# Fitting an antibody to an arginine-rich helix-turn-helix surface

How does an antibody grip a surface where positively charged arginines lie beside oily side chains and exposed backbone? Covering the oily groups is favorable, but any polar group that loses its water needs a new partner. That is the problem this site on a helix-turn-helix domain-containing protein poses for an antibody Fv.

Target sequence: MVANMTPTETPAPPTEGTVTEASNAFDIPKRSLHRAIERGMIPARKIGPLFVVDMEAARLYGEVFKARRALDAYTGRAGGDE

Starting antibody: VH: QVQLVQSGAEVKKPGASVKVSCKASGYTFTHFYINWMRQAPGQGLEWMGRINPNNGETTYADKFQGRVTFTLDTSISTAYMELSRLRSDDTAVYYCARPDIFVLDALPYWGQGTLVTVSS VL: DVVMTQSPLSLPVTLGQPASISCRSSQSLVDSDGFQLLHWYLQKPGQSPQLLIYLGSHRASGVPDRFSGSGSGTDFTLKISRVEAEDVGVYYCMQDLQDPETFGQGTKLEIK

Modelled complex:
Amino acid sequence: MVANMTPTETPAPPTEGTVTEASNAFDIPKRSLHRAIERGMIPARKIGPLFVVDMEAARLYGEVFKARRALDAYTGRAGGDE
Amino acid sequence: QVQLVQSGAEVKKPGASVKVSCKASGYTFTHFYINWMRQAPGQGLEWMGRINPNNGETTYADKFQGRVTFTLDTSISTAYMELSRLRSDDTAVYYCARPDIFVLDALPYWGQGTLVTVSS
Amino acid sequence: DVVMTQSPLSLPVTLGQPASISCRSSQSLVDSDGFQLLHWYLQKPGQSPQLLIYLGSHRASGVPDRFSGSGSGTDFTLKISRVEAEDVGVYYCMQDLQDPETFGQGTKLEIK
């Protein structure tokens, strides 16, 4: 007898990780992730002394973070002198 | 489409309290903080604080500590700001606003504002 | 608190001419990643503030390219290359490097 299964392709529940895990996974400085949490950019909760973050949100934040940083470096806008 | 819709204008007497609502739609309510600002007539903007809808954690600007309370009803995706012991200089338009990942730290989404008038 | 000082506070401009607004902060707004945590908002008459420029120089979605932001550290400038009637309103700079987040006093842009 086949169990009733909903037709799902791994509907991922939010994958959580520590700030260290997100930092390593997405190449984002830990300070930048803590700031994003403090400003409400990344869903997070605290378990004891550790922040646990939504890893998909951290991934998206990391993509934008790196893209903006790279654009500033390429265009010379970082530190803007105009 | 992200929207923040605030409750209507209120008239209060000095010493009373007011509770302004901010109903969010078009996104997952618990994913982003709600910030609160106010603007006295003819004056600039002033940040009052923020609340984390995921866990209810609040940060209040020192000026408002002890008089302001942020609360939530996540079942209806709504944030509330309550200001107590009102004075005439609390007359202002009150705004809620939300950050977004794509601007990294700024506030691209604002409610329409709620005028609170405090007069005897 | 970080004090944000704008100049001028009133800016009458002829339609089609450029405009420039200065914002100075009482301390550097550069974060540990090198971003300038300085944003510009426009509040049109009767409306909520709208984000124009974030992180010193990036235009928000839908903002015309006649708007540009520049500057670093403590000195920032918003420029409008050709002022249009729809640009009328009050411009605010804002910092969120430190709590409390703080705004400049505003610059009222008017068509003369």

All structures and binding effects here are computed, not measured. Antibody residues are labelled heavy or light and numbered sequentially along each chain.

## 1. Heavy F32N

Heavy Phe32, in CDR-H1, only grazes target Gly40 and Met41. Could a swap to asparagine boost binding?

Result: No, it is predicted to reduce binding. The variant yields no reliable model of the complex, so the reason is an inference: the ring may support the shape of its loop in a way a small amide cannot.

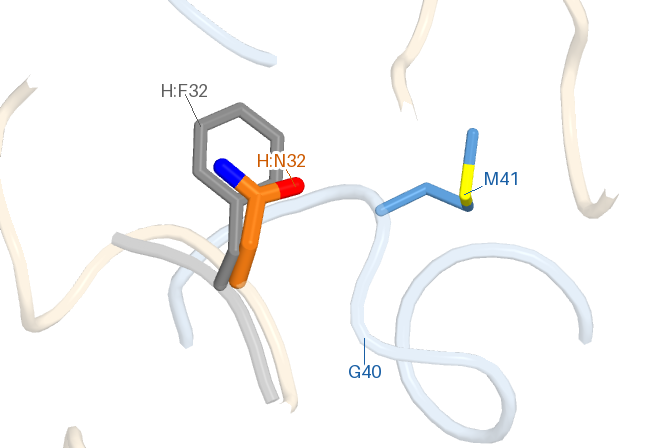
Heavy F32N beside target Gly40 and Met41, with the old side chain gray, the new one orange and target residues blue. In every panel, a dashed line is a polar contact in that particular model; only those that persist from model to model count as bonds in the text.

## 2. Heavy D105Q

Heavy Asp105, in CDR-H3, rests against target Met41. How does a variant with neutral glutamine here fare against the starting design?

Result: It is predicted to fare about equally, and the swap is not kept. Glutamine lies against target Arg39 instead, and the level outcome suggests that the negative charge is dispensable.

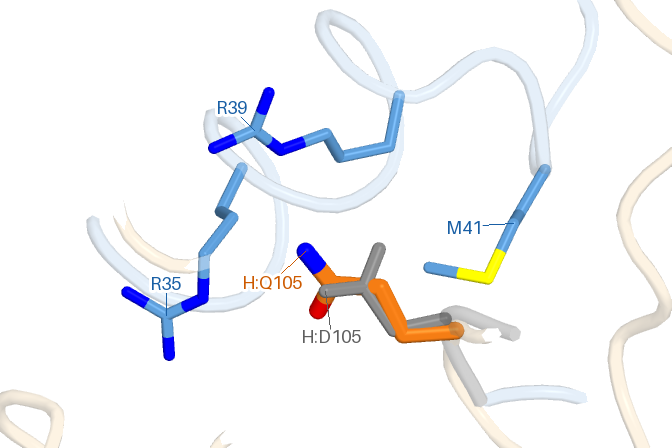
Heavy D105Q with target Arg35, Arg39 and Met41.

## 3. Heavy L104S

Heavy Leu104, in CDR-H3, nestles among target Tyr61, Val64, Phe65 and Arg68. Does serine strengthen binding?

Result: No, predicted binding gets much weaker. The new contacts cannot be placed with confidence, but short, polar serine probably fails to cover this largely hydrophobic helix face.

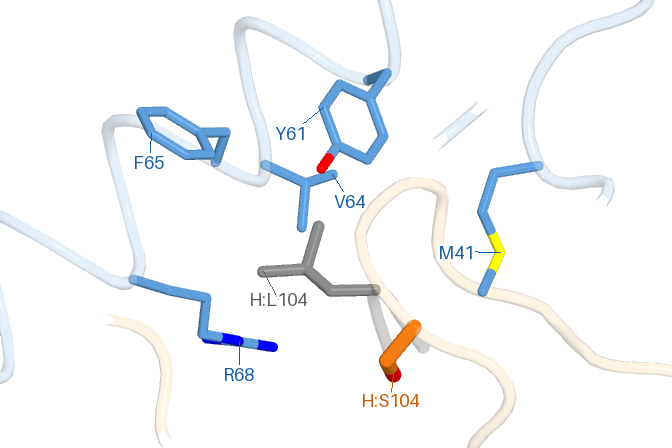
Heavy L104S laid onto the earlier design's pose, with target Met41, Tyr61, Val64, Phe65 and Arg68.

## 4. Heavy F32L

Leucine is hydrophobic like heavy Phe32, which skims target Gly40 and Met41, but it has no ring. Does this swap strengthen, weaken or preserve binding?

Result: It weakens binding greatly, by this prediction, and no dependable bound structure emerges. With both asparagine and leucine falling short, the position seems to need phenylalanine's size or flat shape, beyond simple oiliness.

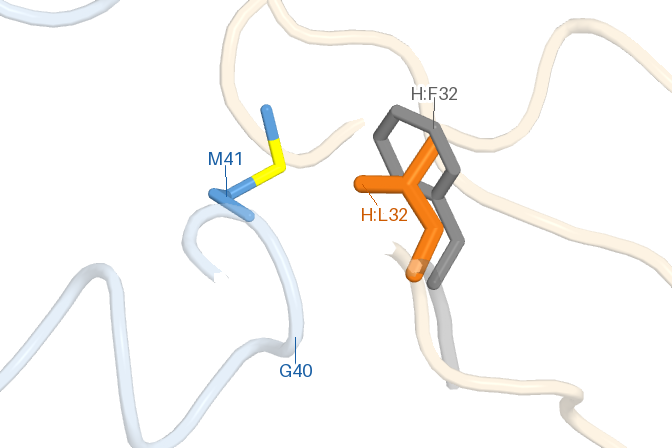
Heavy F32L with target Gly40 and Met41.

## 5. Heavy P99L

Heavy Pro99, in CDR-H3, sits against target Met41. Should I expect leucine to boost binding?

Result: No, expect a steep decline. How the variant would dock is uncertain. Proline restricts the backbone, so a larger, more flexible residue may disturb the loop's shape or crowd its neighbors.

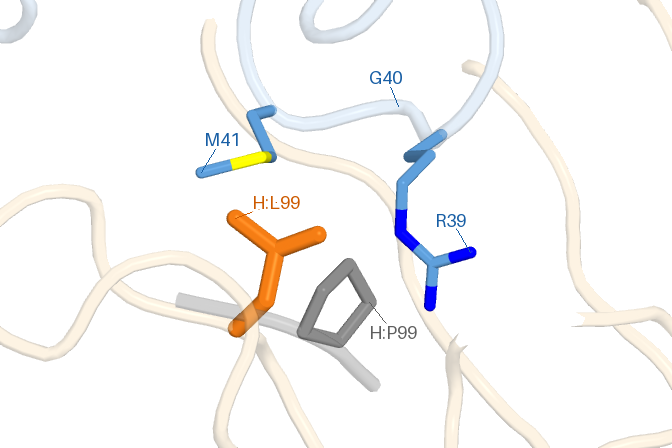
Heavy P99L with target Arg39, Gly40 and Met41.

## 6. Heavy N54Q

Heavy Asn54, in CDR-H2, hydrogen-bonds to the backbone of Ala44 in a target strand. What does glutamine, the same amide on a longer arm, do to recognition?

Result: Predicted recognition improves, and this variant becomes the best design so far. Glutamine bonds to the same backbone, so the contacts alone do not explain the gain. Its extra reach may allow a more relaxed geometry.

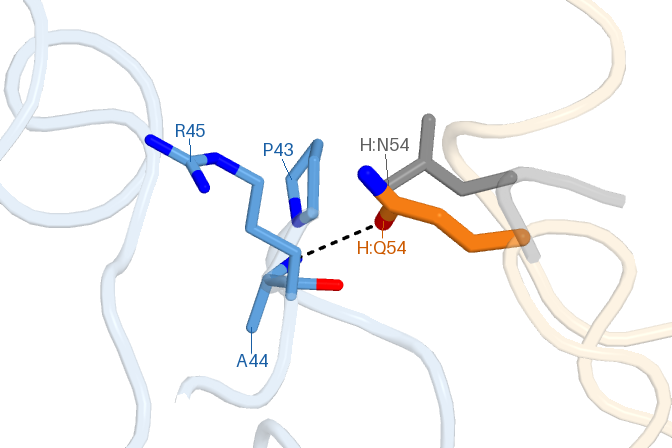
Heavy N54Q with target Pro43, Ala44 and Arg45.

## 7. Heavy L104Q

With heavy N54Q carried forward, glutamine replaces heavy Leu104, which contacts target Tyr61, Val64, Phe65 and Arg68. Could this boost binding?

Result: No, it is predicted to reduce binding. Of those partners, glutamine keeps only Val64. Elsewhere, target Arg35 gains a contact with light Leu37 and a salt bridge with light Asp96, apparently too little compensation. As with serine, a polar side chain seems a poor match for this patch.

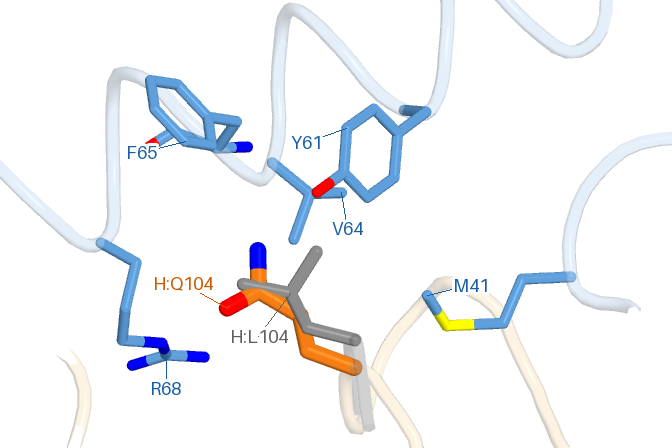
Heavy L104Q with target Met41, Tyr61, Val64, Phe65 and Arg68.

## 8. Heavy H31D

Heavy His31, in CDR-H1, leans on target Pro43. How does an aspartate variant compare with the best design so far?

Result: It is predicted to fare far worse, with no trustworthy bound arrangement. A ring can lie against proline's nonpolar surface, whereas a carboxylate probably pays for shedding water there, despite the arginines elsewhere on the target.

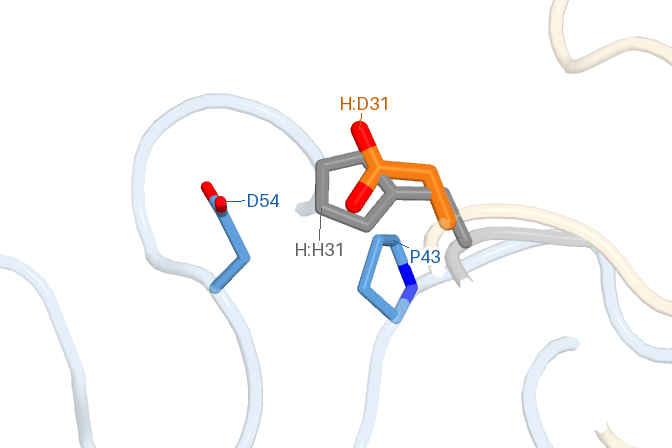
Heavy H31D with target Pro43 and Asp54.

## 9. Light L37N

Light Leu37, in CDR-L1, makes only glancing contact with target Arg35. Does asparagine strengthen binding?

Result: No, computed binding gets much weaker, and the complex cannot be modelled reliably. So slight a contact does not explain so large a loss. Leucine may help hold the neighboring antibody loops in place.

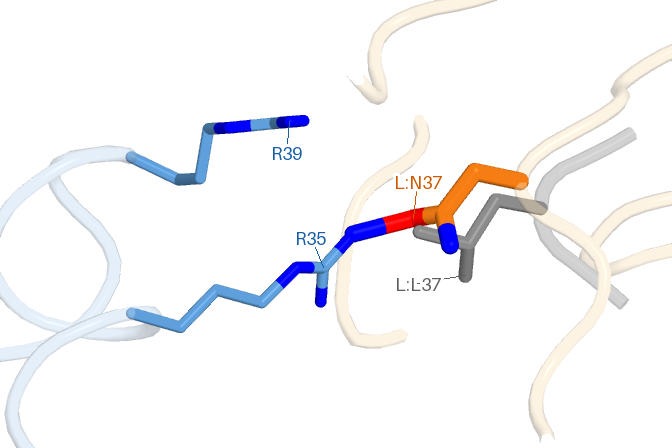
Light L37N with target Arg35 and Arg39.

## 10. Light D33N

Light Asp33, in CDR-L1, forms a salt bridge with target Arg31, hydrogen-bonds to target Ser32 and touches target Phe65. Does its neutral counterpart, asparagine, strengthen, weaken or preserve binding?

Result: It preserves binding, by this prediction, and aspartate stays. Asparagine hydrogen-bonds to target Arg31 and Ser32 and still meets Phe65. Shape and hydrogen bonding appear to matter more here than charge.

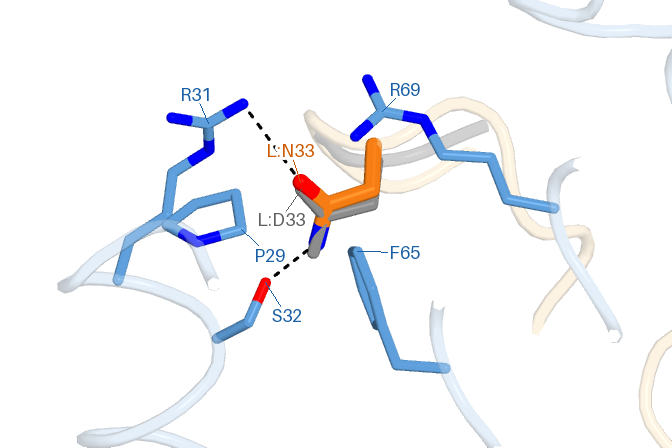
Light D33N with target Pro29, Arg31, Ser32, Phe65 and Arg69.

## 11. Light D96Q

Light Asp96, in CDR-L3, hydrogen-bonds through its backbone to target Arg35 and Arg39. Should I expect glutamine to boost binding?

Result: No, expect a decline. The variant's placement is unresolved. Glutamine has the same backbone atoms to offer, which suggests that aspartate's charge or compactness is useful near these arginines.

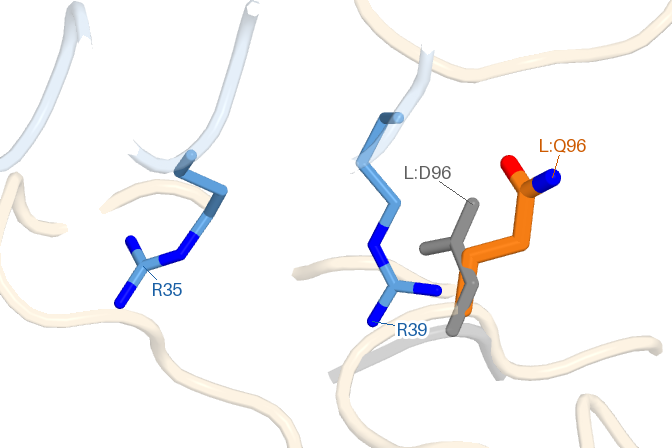
Light D96Q with target Arg35 and Arg39.

## 12. Heavy Y33R

Heavy Tyr33, in CDR-H1, lies across target Glu38, Arg39 and Gly40. Its side chain hydrogen-bonds to the backbone of target Ile37, and its backbone to that of target Gly40. What does arginine here do to recognition?

Result: Predicted recognition suffers badly, and no convincing complex emerges. Arginine probably loses the ring's fit over the end of the helix while bringing a like charge near target Arg39.

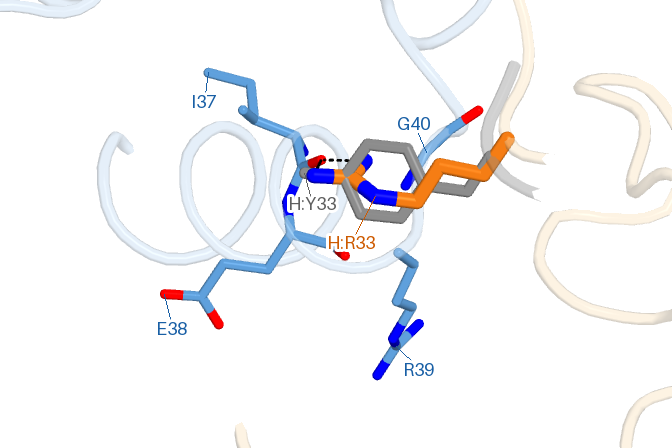
Heavy Y33R with target Ile37, Glu38, Arg39 and Gly40.

## 13. Light D31Y

Light Asp31, in CDR-L1, just brushes target Arg35. Could tyrosine boost binding?

Result: Yes, a large boost is predicted, making this the best design so far. Tyrosine lies against target Arg31 and Arg35 and hydrogen-bonds to the backbone of Arg31. Arginine offers a hydrocarbon stem and a flat charged tip, both good partners for a ring, which may explain the gain.

Wider shifts may also contribute. Heavy Ile101 now meets target Met41, light Leu37 meets target Arg35, and the backbone of heavy Phe102 bonds to target Arg68. Meanwhile, heavy Asp105 leaves target Met41, and target Arg31 loses its packing with light Ser32 and its salt bridge with light Asp33.

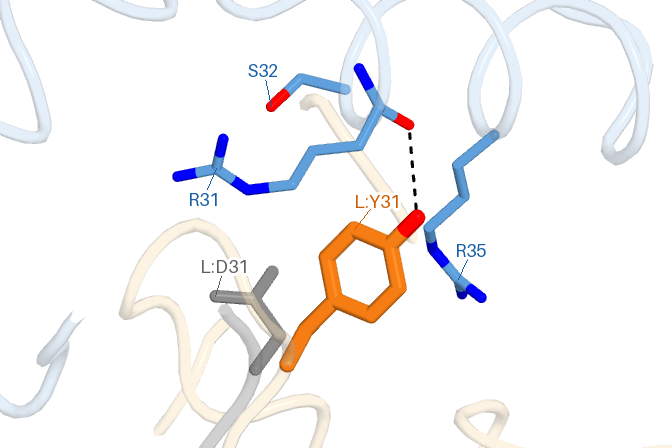
Light D31Y with target Arg31, Ser32 and Arg35.

## 14. Light L97Y

With light D31Y carried forward, light Leu97 in CDR-L3 scarcely reaches target Arg35 and Arg39. How does a tyrosine variant fare?

Result: It is predicted to fare about equally, so leucine stays. The ring only grazes target Arg39. Heavy Asp105 gains packing against target Arg35, and light Ser32 against target Arg31. However, heavy Gln54 loses its bond to target Ala44, and light Asp96 loses its backbone bond and salt bridge to target Arg35. These changes may roughly cancel.

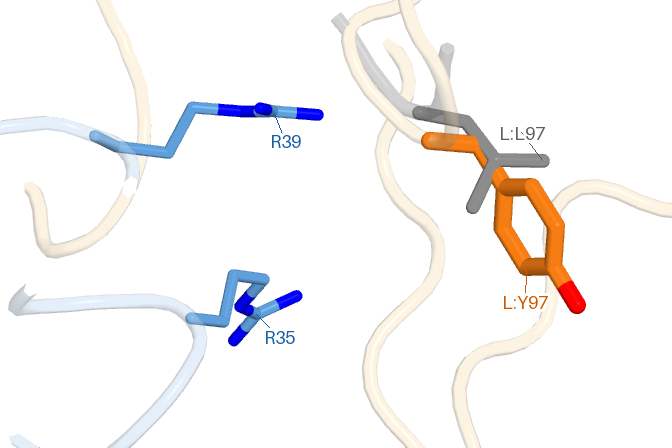
Light L97Y with target Arg35 and Arg39.

## 15. Heavy D105G

In the best design so far, heavy Asp105 forms a salt bridge with target Arg35. Does glycine, which removes the side chain, strengthen binding?

Result: Yes, it strengthens predicted binding, and the swap is kept. Glycine gives up the bridge and makes only faint contact with target Met41, so the contacts do not account for the improvement. It may relieve crowding or let CDR-H3 settle more comfortably.

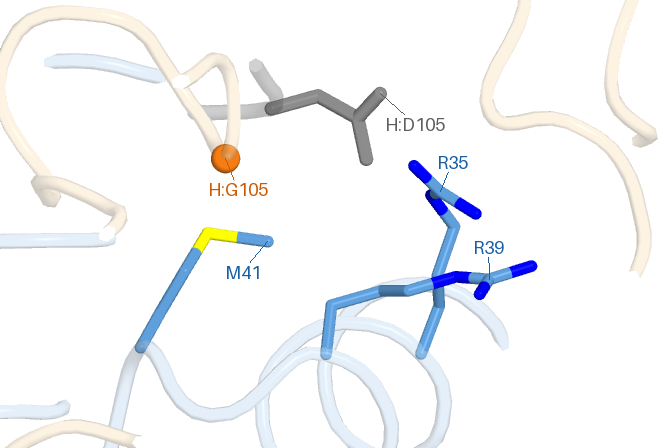
Heavy D105G with target Arg35, Arg39 and Met41.

## Which design ranks best overall?

The best design combines heavy N54Q/D105G with light D31Y. It is predicted to bind far better than the start, and its interface is modelled with confidence.

Final antibody: VH: QVQLVQSGAEVKKPGASVKVSCKASGYTFTHFYINWMRQAPGQGLEWMGRINPQNGETTYADKFQGRVTFTLDTSISTAYMELSRLRSDDTAVYYCARPDIFVLGALPYWGQGTLVTVSS VL: DVVMTQSPLSLPVTLGQPASISCRSSQSLVYSDGFQLLHWYLQKPGQSPQLLIYLGSHRASGVPDRFSGSGSGTDFTLKISRVEAEDVGVYYCMQDLQDPETFGQGTKLEIK

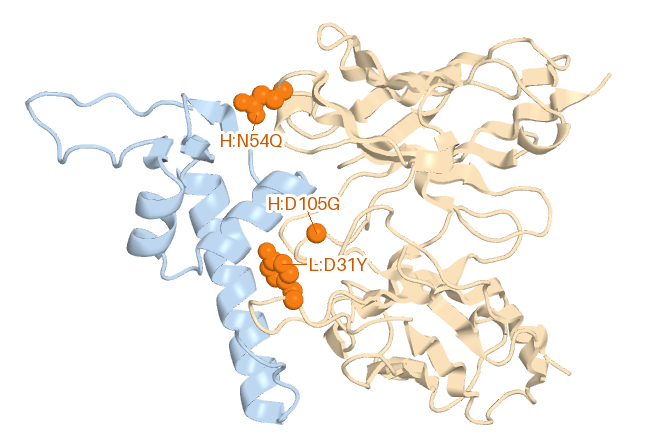
The whole final complex, with the target pale blue, the antibody pale orange and the side chains that differ from the start as orange spheres.

## What does this target want from a binder?

The predictions favor hydrophobic cover for target Met41, Tyr61, Val64 and Phe65. Heavy Leu104 is central, and heavy Ile101 and light Phe35 share the job in the model, though neither is varied here.

Along target residues Ile37 to Ala44, they favor rings and hydrogen bonds to backbone: heavy His31, Phe32 and Tyr33, with the longer amide of glutamine at heavy 54. CDR-H3 does best with proline at heavy 99 and glycine at heavy 105.

Around the target's arginines, they favor tyrosine at light 31, leucine at light 37 and aspartate at light 96, while light 33 accepts aspartate or asparagine. Light Asp99 and Glu101 also form modelled salt bridges with target Arg39.

The predictions argue against polar side chains at heavy 104 or light 37, losing the rings at heavy 31 to 33, and assuming that every arginine needs an acid. On this surface, a well-placed aromatic ring can be the better predicted partner.